The target is a YdhG-like domain-containing protein from Hyphomicrobiales.

Target sequence: MSRFDRDLDDLLARRPPGVATMSRALIATLRDIRPDLDATVRLGWGSVNFTHPRLGYLCCVYPGKEHAALVFADGRLLDHPRLVDDDKVKRVRWIPFAPGEAIPVDDIAILLAEAIALRS

Starting nanobody sequence: EVQLVESGGGLVQPGRSLTLSCAASGFTIEMYAMGWYRQAPGKQRELVAAIHDEGAEYIDSVRGRFTISRDNAKNSIYLQMNSLRPEDTALYYCARLFAGNDNNLEDTDWGQGTQVTVSS

Co-folded model of the target and the binder:
Amino acid sequence: MSRFDRDLDDLLARRPPGVATMSRALIATLRDIRPDLDATVRLGWGSVNFTHPRLGYLCCVYPGKEHAALVFADGRLLDHPRLVDDDKVKRVRWIPFAPGEAIPVDDIAILLAEAIALRS
Amino acid sequence: EVQLVESGGGLVQPGRSLTLSCAASGFTIEMYAMGWYRQAPGKQRELVAAIHDEGAEYIDSVRGRFTISRDNAKNSIYLQMNSLRPEDTALYYCARLFAGNDNNLEDTDWGQGTQVTVSS
Repeated sequence: MSRFDRDLDDLLARRPPGVATMSRALIATLRDIRPDLDATVRLGWGSVNFTHPRLGYLCCVYPGKEHAALVFADGRLLDHPRLVDDDKVKRVRWIPFAPGEAIPVDDIAILLAEAIALRS
Repeated sequence: EVQLVESGGGLVQPGRSLTLSCAASGFTIEMYAMGWYRQAPGKQRELVAAIHDEGAEYIDSVRGRFTISRDNAKNSIYLQMNSLRPEDTALYYCARLFAGNDNNLEDTDWGQGTQVTVSS
């Protein structure tokens, strides 16, 4: 069992099973779309971070109490109807996913490409 | 409005201990982590420790010597610093960090800092 797998199990152990399953599905989706991104479990942040080797931190999967969130560091500069904020964040935006929700793979691929383009 | 107030800094001899405290006030969204950063003269501000829920992480130079903790009833975090060394001398900042945010200063809230000086 890899260090990533152990840390991911630790991160998800205190989350509802539906959120844990959704978080794993989002992580797998991001890895399939962009295998060049480095995935790291950040226990001190409560997230799985996806970092581009040259461009830095782009996005994370945050397993919350009721939803798994796909969080974009430059989310203010992205345009998608599902991106939300809470009026207190300035730059980050996220898409919340309920347990069992369908993952819009094509939309996520476009958002990742746009996030990379903003930094290129 | 988020306010972070650090205390507990001081001048100490090598090998001694200090406890830093940070009192937070204001509304907190669930996706924030809390942490301690430090900045030595002429250097960039660096992460020391972060805590989210029951997960914590530390930079290598402080692992085993420093402990971050949280008291939800007092809305406070602490940094227990043991076996202090001259290279720990820095201005220590409490921070509220958005999930996954390593370097997004725009969505980080900072305290004013508390000075720790370790010298004979």

Every structure and every effect on binding here comes from a computer model's assessment of the interface, and none is measured.

The first design makes the binder edits A33N, A99Y and D107E. Ala33 in CDR1 rests on target Trp45, while in CDR3 Ala99 meets target Tyr62 and Asp107 hydrogen-bonds to the target backbone at Lys90, Arg91 and Val92. Relative to the parent sequence (the best design so far), this one is predicted to bind far worse. No reliable pose emerges. Each edit enlarges a contact residue, so crowding is plausible, but none can be singled out.

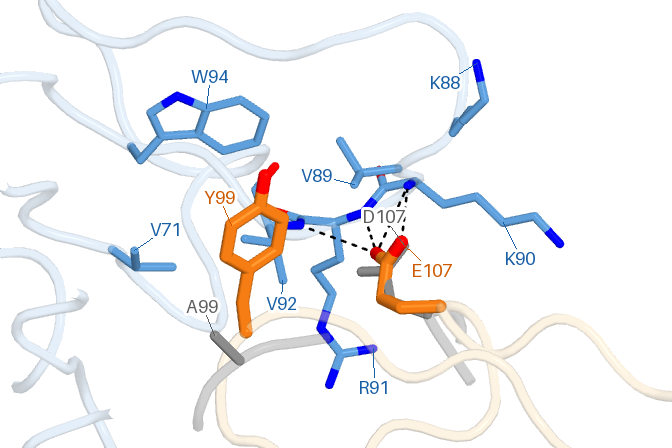
D107E and A99Y near target Val71 and Lys88 to Val92, with old side chains in gray, new ones in orange and target residues in blue. These views use one predicted model apiece and draw its polar contacts as dashes; the text goes by what most predictions agree on, which may be fewer bonds.

Next come F27A, G100I and D107Y. Binder Phe27 has no stable contact, the Gly100 backbone hydrogen-bonds to target Asn49, and Asp107 holds the target's Lys90 loop. With these edits, predicted binding suffers badly. The model cannot place the binder with confidence. Tyrosine likely cannot mimic a compact carboxylate against the loop's backbone, though the other edits may contribute.

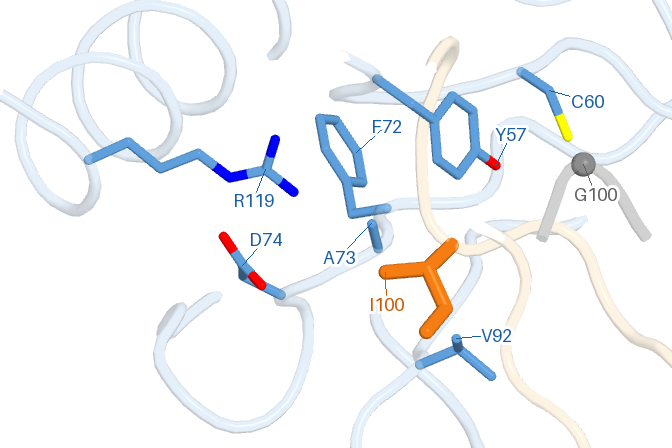
G100I, with the variant laid onto the parent's pose, near target Tyr57, Cys60 and Val92.

L97G and G100P alter two CDR3 residues: Leu97, which lies against target Trp45, and Gly100, the partner of target Asn49. Here the computed call is that binding is about flat, and the parent stays. Gly97 only grazes the tryptophan, while Pro100 gives up the hydrogen bond and sits against target Arg42 and Trp45. The new packing may offset the losses.

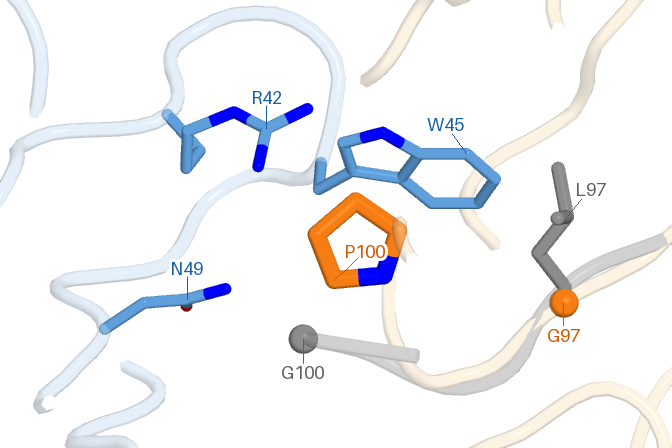
G100P and L97G by target Arg42, Trp45 and Asn49, with the old binder laid onto the new pose.

Another design pairs A50Q with G100I. Ala50 in CDR2 sits against target Gly44, and binder Gly100 bonds to target Asn49. For binding to the target, the pair is predicted to be strongly detrimental. There is no trustworthy pose to inspect. Glutamine may not fit so close to the target backbone, or a branched isoleucine may distort CDR3.

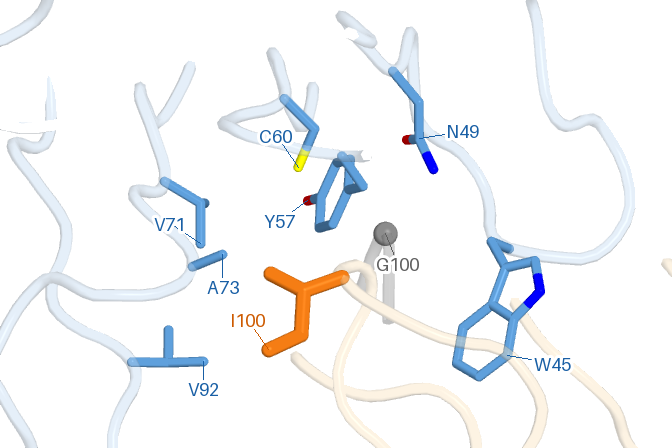
G100I among target Trp45, Asn49, Tyr57 and Val71.

Y32A, E106G and D107Y go in together. Binder Tyr32 has no lasting contact, Glu106 forms salt bridges with target Arg76 and Arg91, and Asp107 grips the target's Lys90 loop. Relative to the parent sequence, this design is expected to bind much worse. Its placement is uncertain, but removing neighboring acids that face a basic patch is a likely cause.

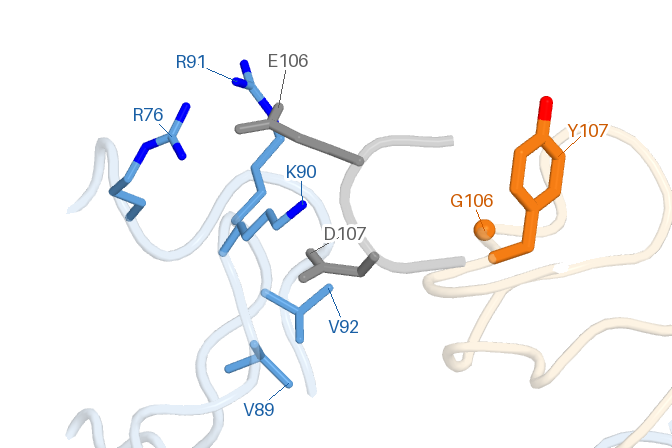
D107Y and E106G, with the variant laid onto the parent's pose, near target Arg76, Lys90 and Arg91.

F27W and G100F replace binder Phe27, which has no regular partner, and Gly100, which bonds to target Asn49. As for this pair, modelled binding is essentially unaffected, so neither edit is kept. Trp27 still makes no steady contact. Phe100 retains the backbone bond and nestles against target Trp45, Ser47, Cys60, Tyr62 and Val71. There appears to be room for a ring, and the contacts do not explain why filling it brings no gain.

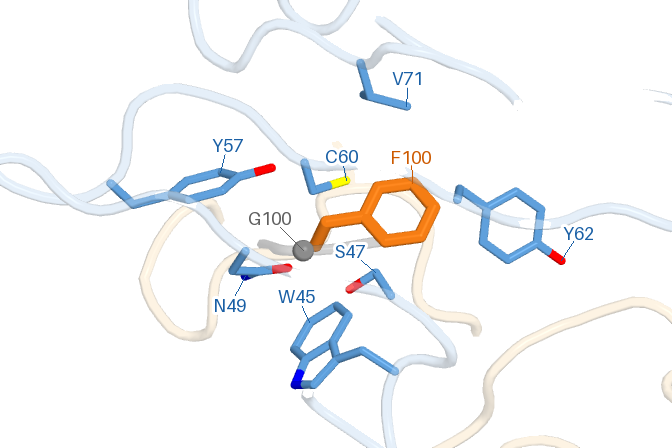
G100F with target Trp45, Asn49, Cys60, Tyr62 and Val71.

F98M, A99Y and G100L rewrite a stretch of CDR3. Phe98 touches target Val89, Val92 and Trp94, Ala99 touches target Tyr62, and Gly100 bonds to target Asn49. The call for this set is that predicted binding is sharply down. The model finds no convincing complex. A99Y has now appeared in two poor designs, which hints at limited room there without isolating the cause.

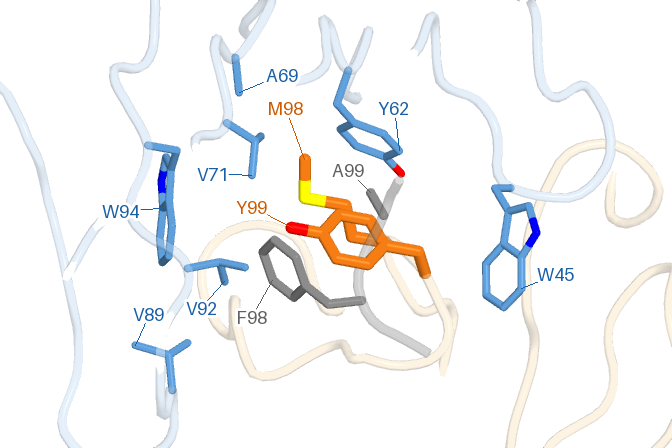
A99Y and F98M near target Tyr62, Val89, Val92 and Trp94.

In CDR2, A56Q comes with E57M. Ala56 just brushes target Leu43 and Gly44, whereas Glu57 hydrogen-bonds to their backbone and forms a salt bridge with target Arg42. For binding, the pair is expected to be highly detrimental. No dependable pose results. Methionine cannot reproduce the glutamate's polar contacts, making it the likelier culprit.

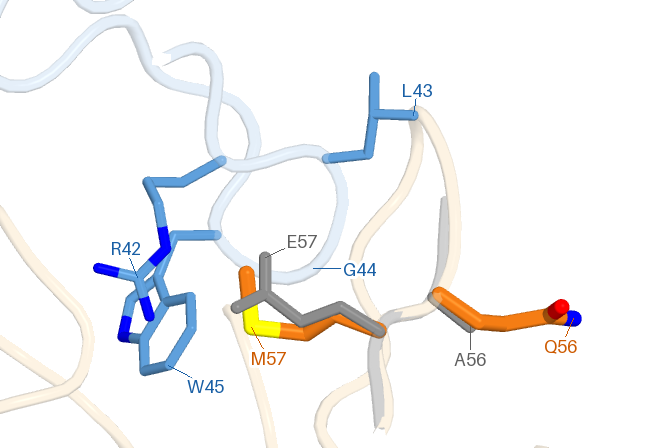
E57M and A56Q, with the variant laid onto the parent's pose, beside target Arg42 to Trp45.

G55R and N104D change two lightly engaged binder residues: Gly55 in CDR2 skims target Leu43 and Gly44, and Asn104 in CDR3 skims target Arg91 and Val92. Relative to the parent sequence, this design is predicted to bind better, and both edits carry forward. Arg55 forms a salt bridge with target Asp10 and lies along Leu43, despite the nearby positive charge of target Arg14. Asp104 hardly touches target Val92. The contacts point to the arginine, although an extra acid may also suit this basic surface.

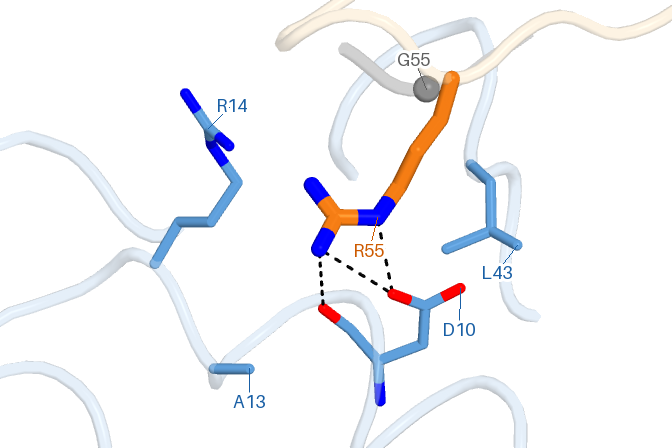
G55R with target Asp10, Arg14 and Leu43.

On that new parent come H52N, R55K and E106Q. Binder His52 lies against target Gly44, Trp45 and Gly46 and hydrogen-bonds to target Tyr62, while Arg55 and Glu106 pair with target Asp10 and Arg76 respectively. With these edits, computed binding suffers heavily. Asn52 keeps only the Trp45 and Gly46 contacts, Lys55 keeps only Leu43, and Gln106 just grazes target Lys90. The lost salt bridges and the poorer fit at binder position 52 probably add up.

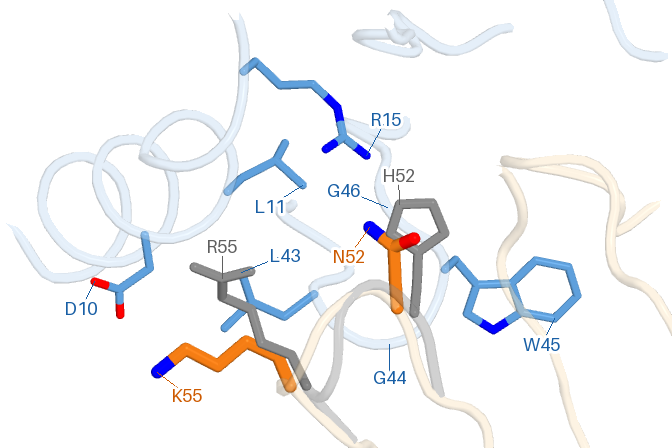
H52N and R55K near target Asp10 and Leu43 to Gly46.

N101S is a single edit in CDR3, where Asn101 leans on target Tyr57. Here the call is that predicted binding is roughly flat, and the parent keeps its asparagine. Ser101 touches the same tyrosine, suggesting that this contact does not need the amide.

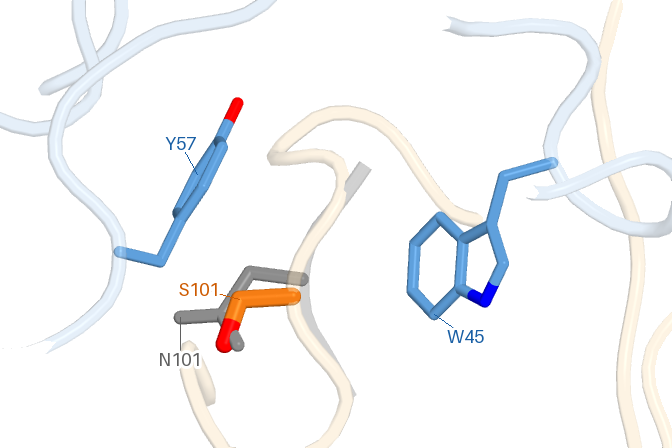
N101S beside target Tyr57 and Trp45.

D102L replaces a CDR3 aspartate that forms a salt bridge with target Arg42 and a hydrogen bond with target Trp45. For binding to the target, it is predicted to be very detrimental. Leu102 touches both residues but can make neither polar interaction. Since the edit stands alone, it suggests that nonpolar contact is a poor substitute for the carboxylate here.

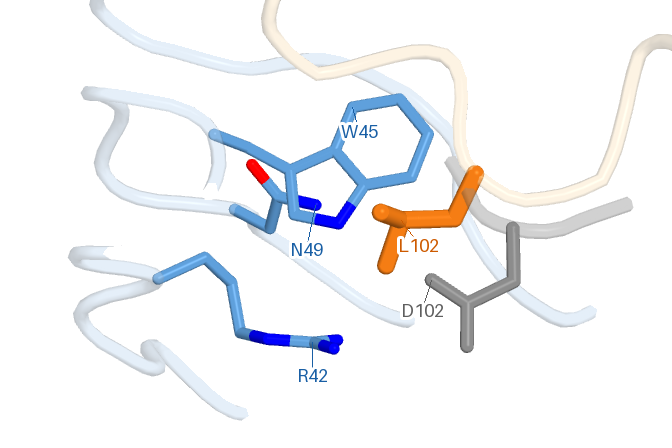
D102L with target Arg42, Trp45 and Asn49.

D102E changes the same aspartate, the partner of target Arg42 and Trp45. Relative to the parent sequence, this design is expected to bind better, and it becomes the parent. Glu102 keeps the salt bridge and now rests against the tryptophan, as does binder Ala50. The extra methylene seems to add packing while preserving the charge pair.

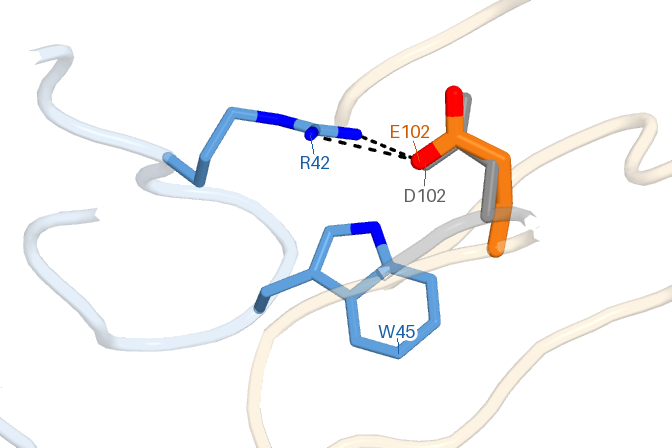
D102E with target Arg42 and Trp45.

R96G and E106K both fall in CDR3, where Arg96 lightly touches target Lys88, and Glu106 pairs with target Arg76 and lies against Lys90. On this combination, the prediction is that binding suffers greatly. Neither new residue holds a steady contact, and binder Asp107 loses part of its grip on the target loop. New contacts elsewhere, including binder Asp109 with target Lys90, do not compensate. Charge reversal beside a basic patch is the likely problem, though the glycine could also loosen CDR3.

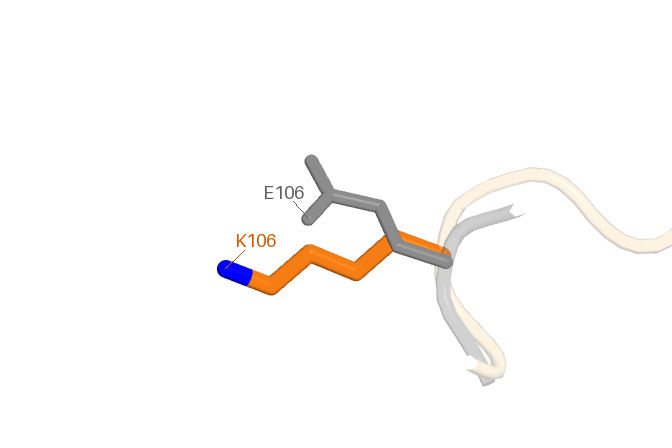
E106K, with the old binder laid onto the new pose and no target residue near enough to draw.

E102Y replaces the binder glutamate that pairs with target Arg42 and rests on Trp45. The computed call is that binding is far down. Tyr102 contacts target Arg42, Trp45 and Tyr57, but the salt bridge is gone, along with the backbone bond between binder His52 and target Gly44. As with leucine, packing apparently cannot replace the negative charge.

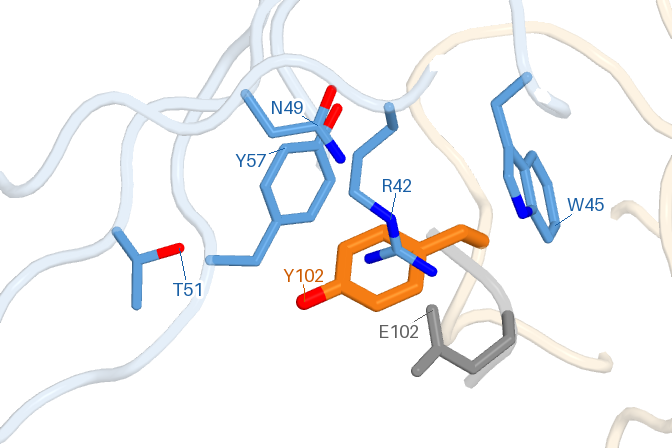
E102Y among target Arg42, Trp45 and Tyr57.

A33F puts a ring in place of the CDR1 alanine that touches target Trp45. For binding, this edit is predicted to be severely detrimental. The model no longer settles on a clear pose. Binder Leu47, Ala50, His52 and Leu97 already surround that tryptophan, so phenylalanine probably takes up space the target's ring needs.

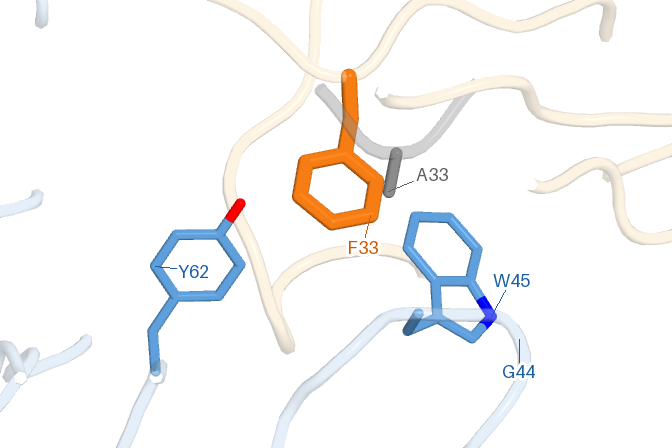
A33F near target Gly44, Trp45 and Tyr62.

The next design combines D53E, L97I and N101Y. Binder Asp53 touches target Arg14 and pairs with Arg15, while Leu97 and Asn101 meet target Trp45 and Tyr57 respectively. Relative to the parent sequence, it is predicted to bind far worse. The new residues keep those partners except Arg14, but binder Ala33 comes off Trp45 and binder Arg55 stops packing against target Asp10. A subtly shifted fit may be responsible, though the contacts do not fully explain so large a drop.

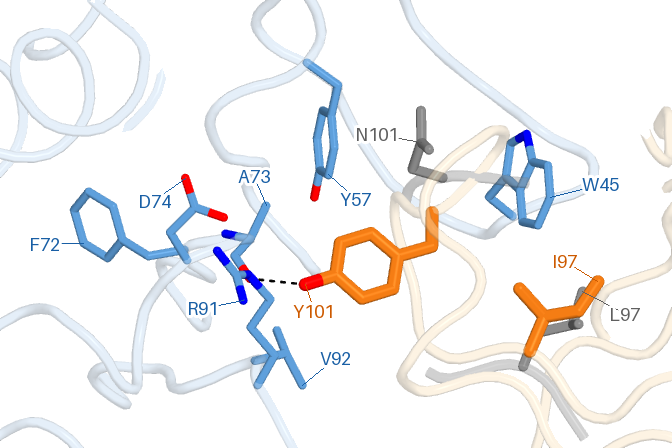
N101Y and L97I with target Trp45, Tyr57 and nearby residues.

M31D, E54D and F98P place an edit in each CDR. Met31 lies against target Lys65, Glu54 against target Arg14, and Phe98 against target Val89. With this set, predicted binding improves, and all three edits carry forward. Asp31 forms a salt bridge with Lys65, while Asp54 only brushes Arg14 and Pro98 only brushes target Trp45. Binder His52 loses its hydrogen bond to target Tyr62. The new charge pair is the most visible explanation, but proline might also stiffen CDR3, and the effects cannot be separated.

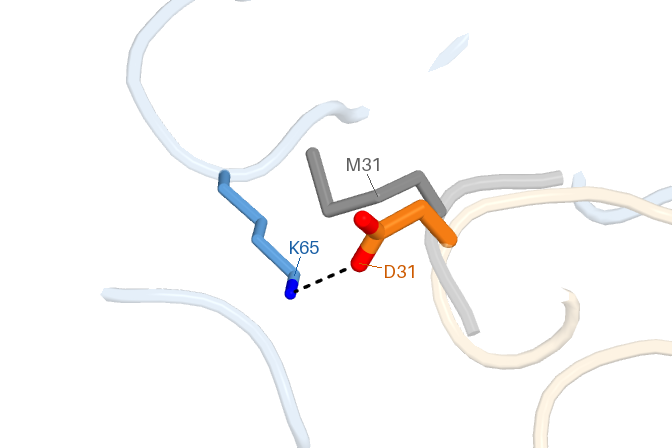
M31D beside target Lys65.

N103Y, E106D and D107Y all sit in CDR3. Asn103 skims target Arg91, Glu106 pairs with target Arg76, and Asp107 bonds to the target backbone from Lys90 to Val92. Here the call is that modelled binding is steeply down, and the parent stands. Tyr103 has no stable partner, Asp106 touches target Lys90 but loses the salt bridge, and Tyr107 merely grazes target Lys88. Losing the backbone bonds is probably costly, and the shorter acid may not reach Arg76.

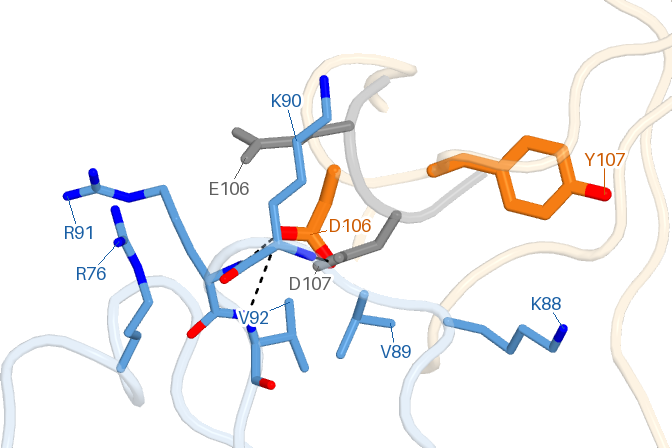
D107Y and E106D near target Arg76 and Lys88 to Val92.

The best design overall carries M31D, E54D, G55R, F98P, D102E and N104D. It is predicted to bind far better than the start, with a confidently modelled interface.

Final sequence: EVQLVESGGGLVQPGRSLTLSCAASGFTIEDYAMGWYRQAPGKQRELVAAIHDDRAEYIDSVRGRFTISRDNAKNSIYLQMNSLRPEDTALYYCARLPAGNENDLEDTDWGQGTQVTVSS

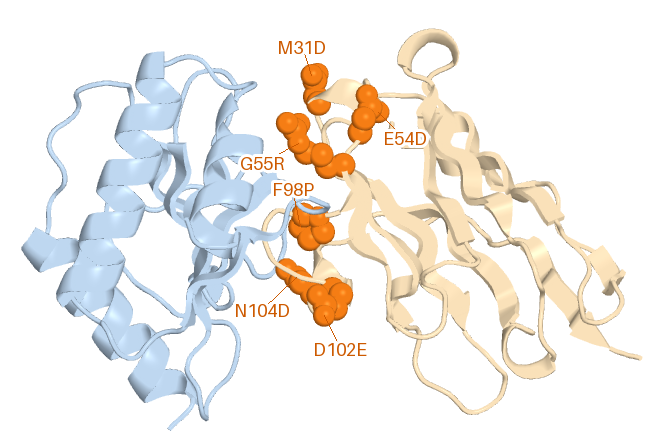
The whole final complex, with the target in pale blue, the binder in pale orange and side chains that differ from the start as orange spheres.

Against this target, the predictions favor a binder that fits closely around target Trp45 and offers acids to the surrounding basic residues. Binder Ala33, Leu47, Ala50, His52 and Leu97 enclose the tryptophan, while the backbone of binder Ile51 and His52 bonds to target Gly44. The clearest single-edit evidence supports a small residue at binder position 33 and an acid at 102, preferably glutamate, facing target Arg42.

The other preferences rest on combined edits. They favor binder Asp31 opposite target Lys65, Asp53 opposite Arg15, Glu57 opposite Arg42 and Glu106 opposite Arg76, with Asp107 holding the backbone of the target's Lys90 loop. Binder Arg55 supplies a positive charge where the target offers Asp10. Binder positions 100 and 101 tolerate some substitutions without a predicted gain.

The things to avoid are bulk at binder position 33, and possibly at 50 and 99, any replacement of Asp107, and shortening, neutralizing or reversing Glu106. Trading a paired acid for a hydrophobic or aromatic side chain is also disfavored, even when the new residue still touches the target.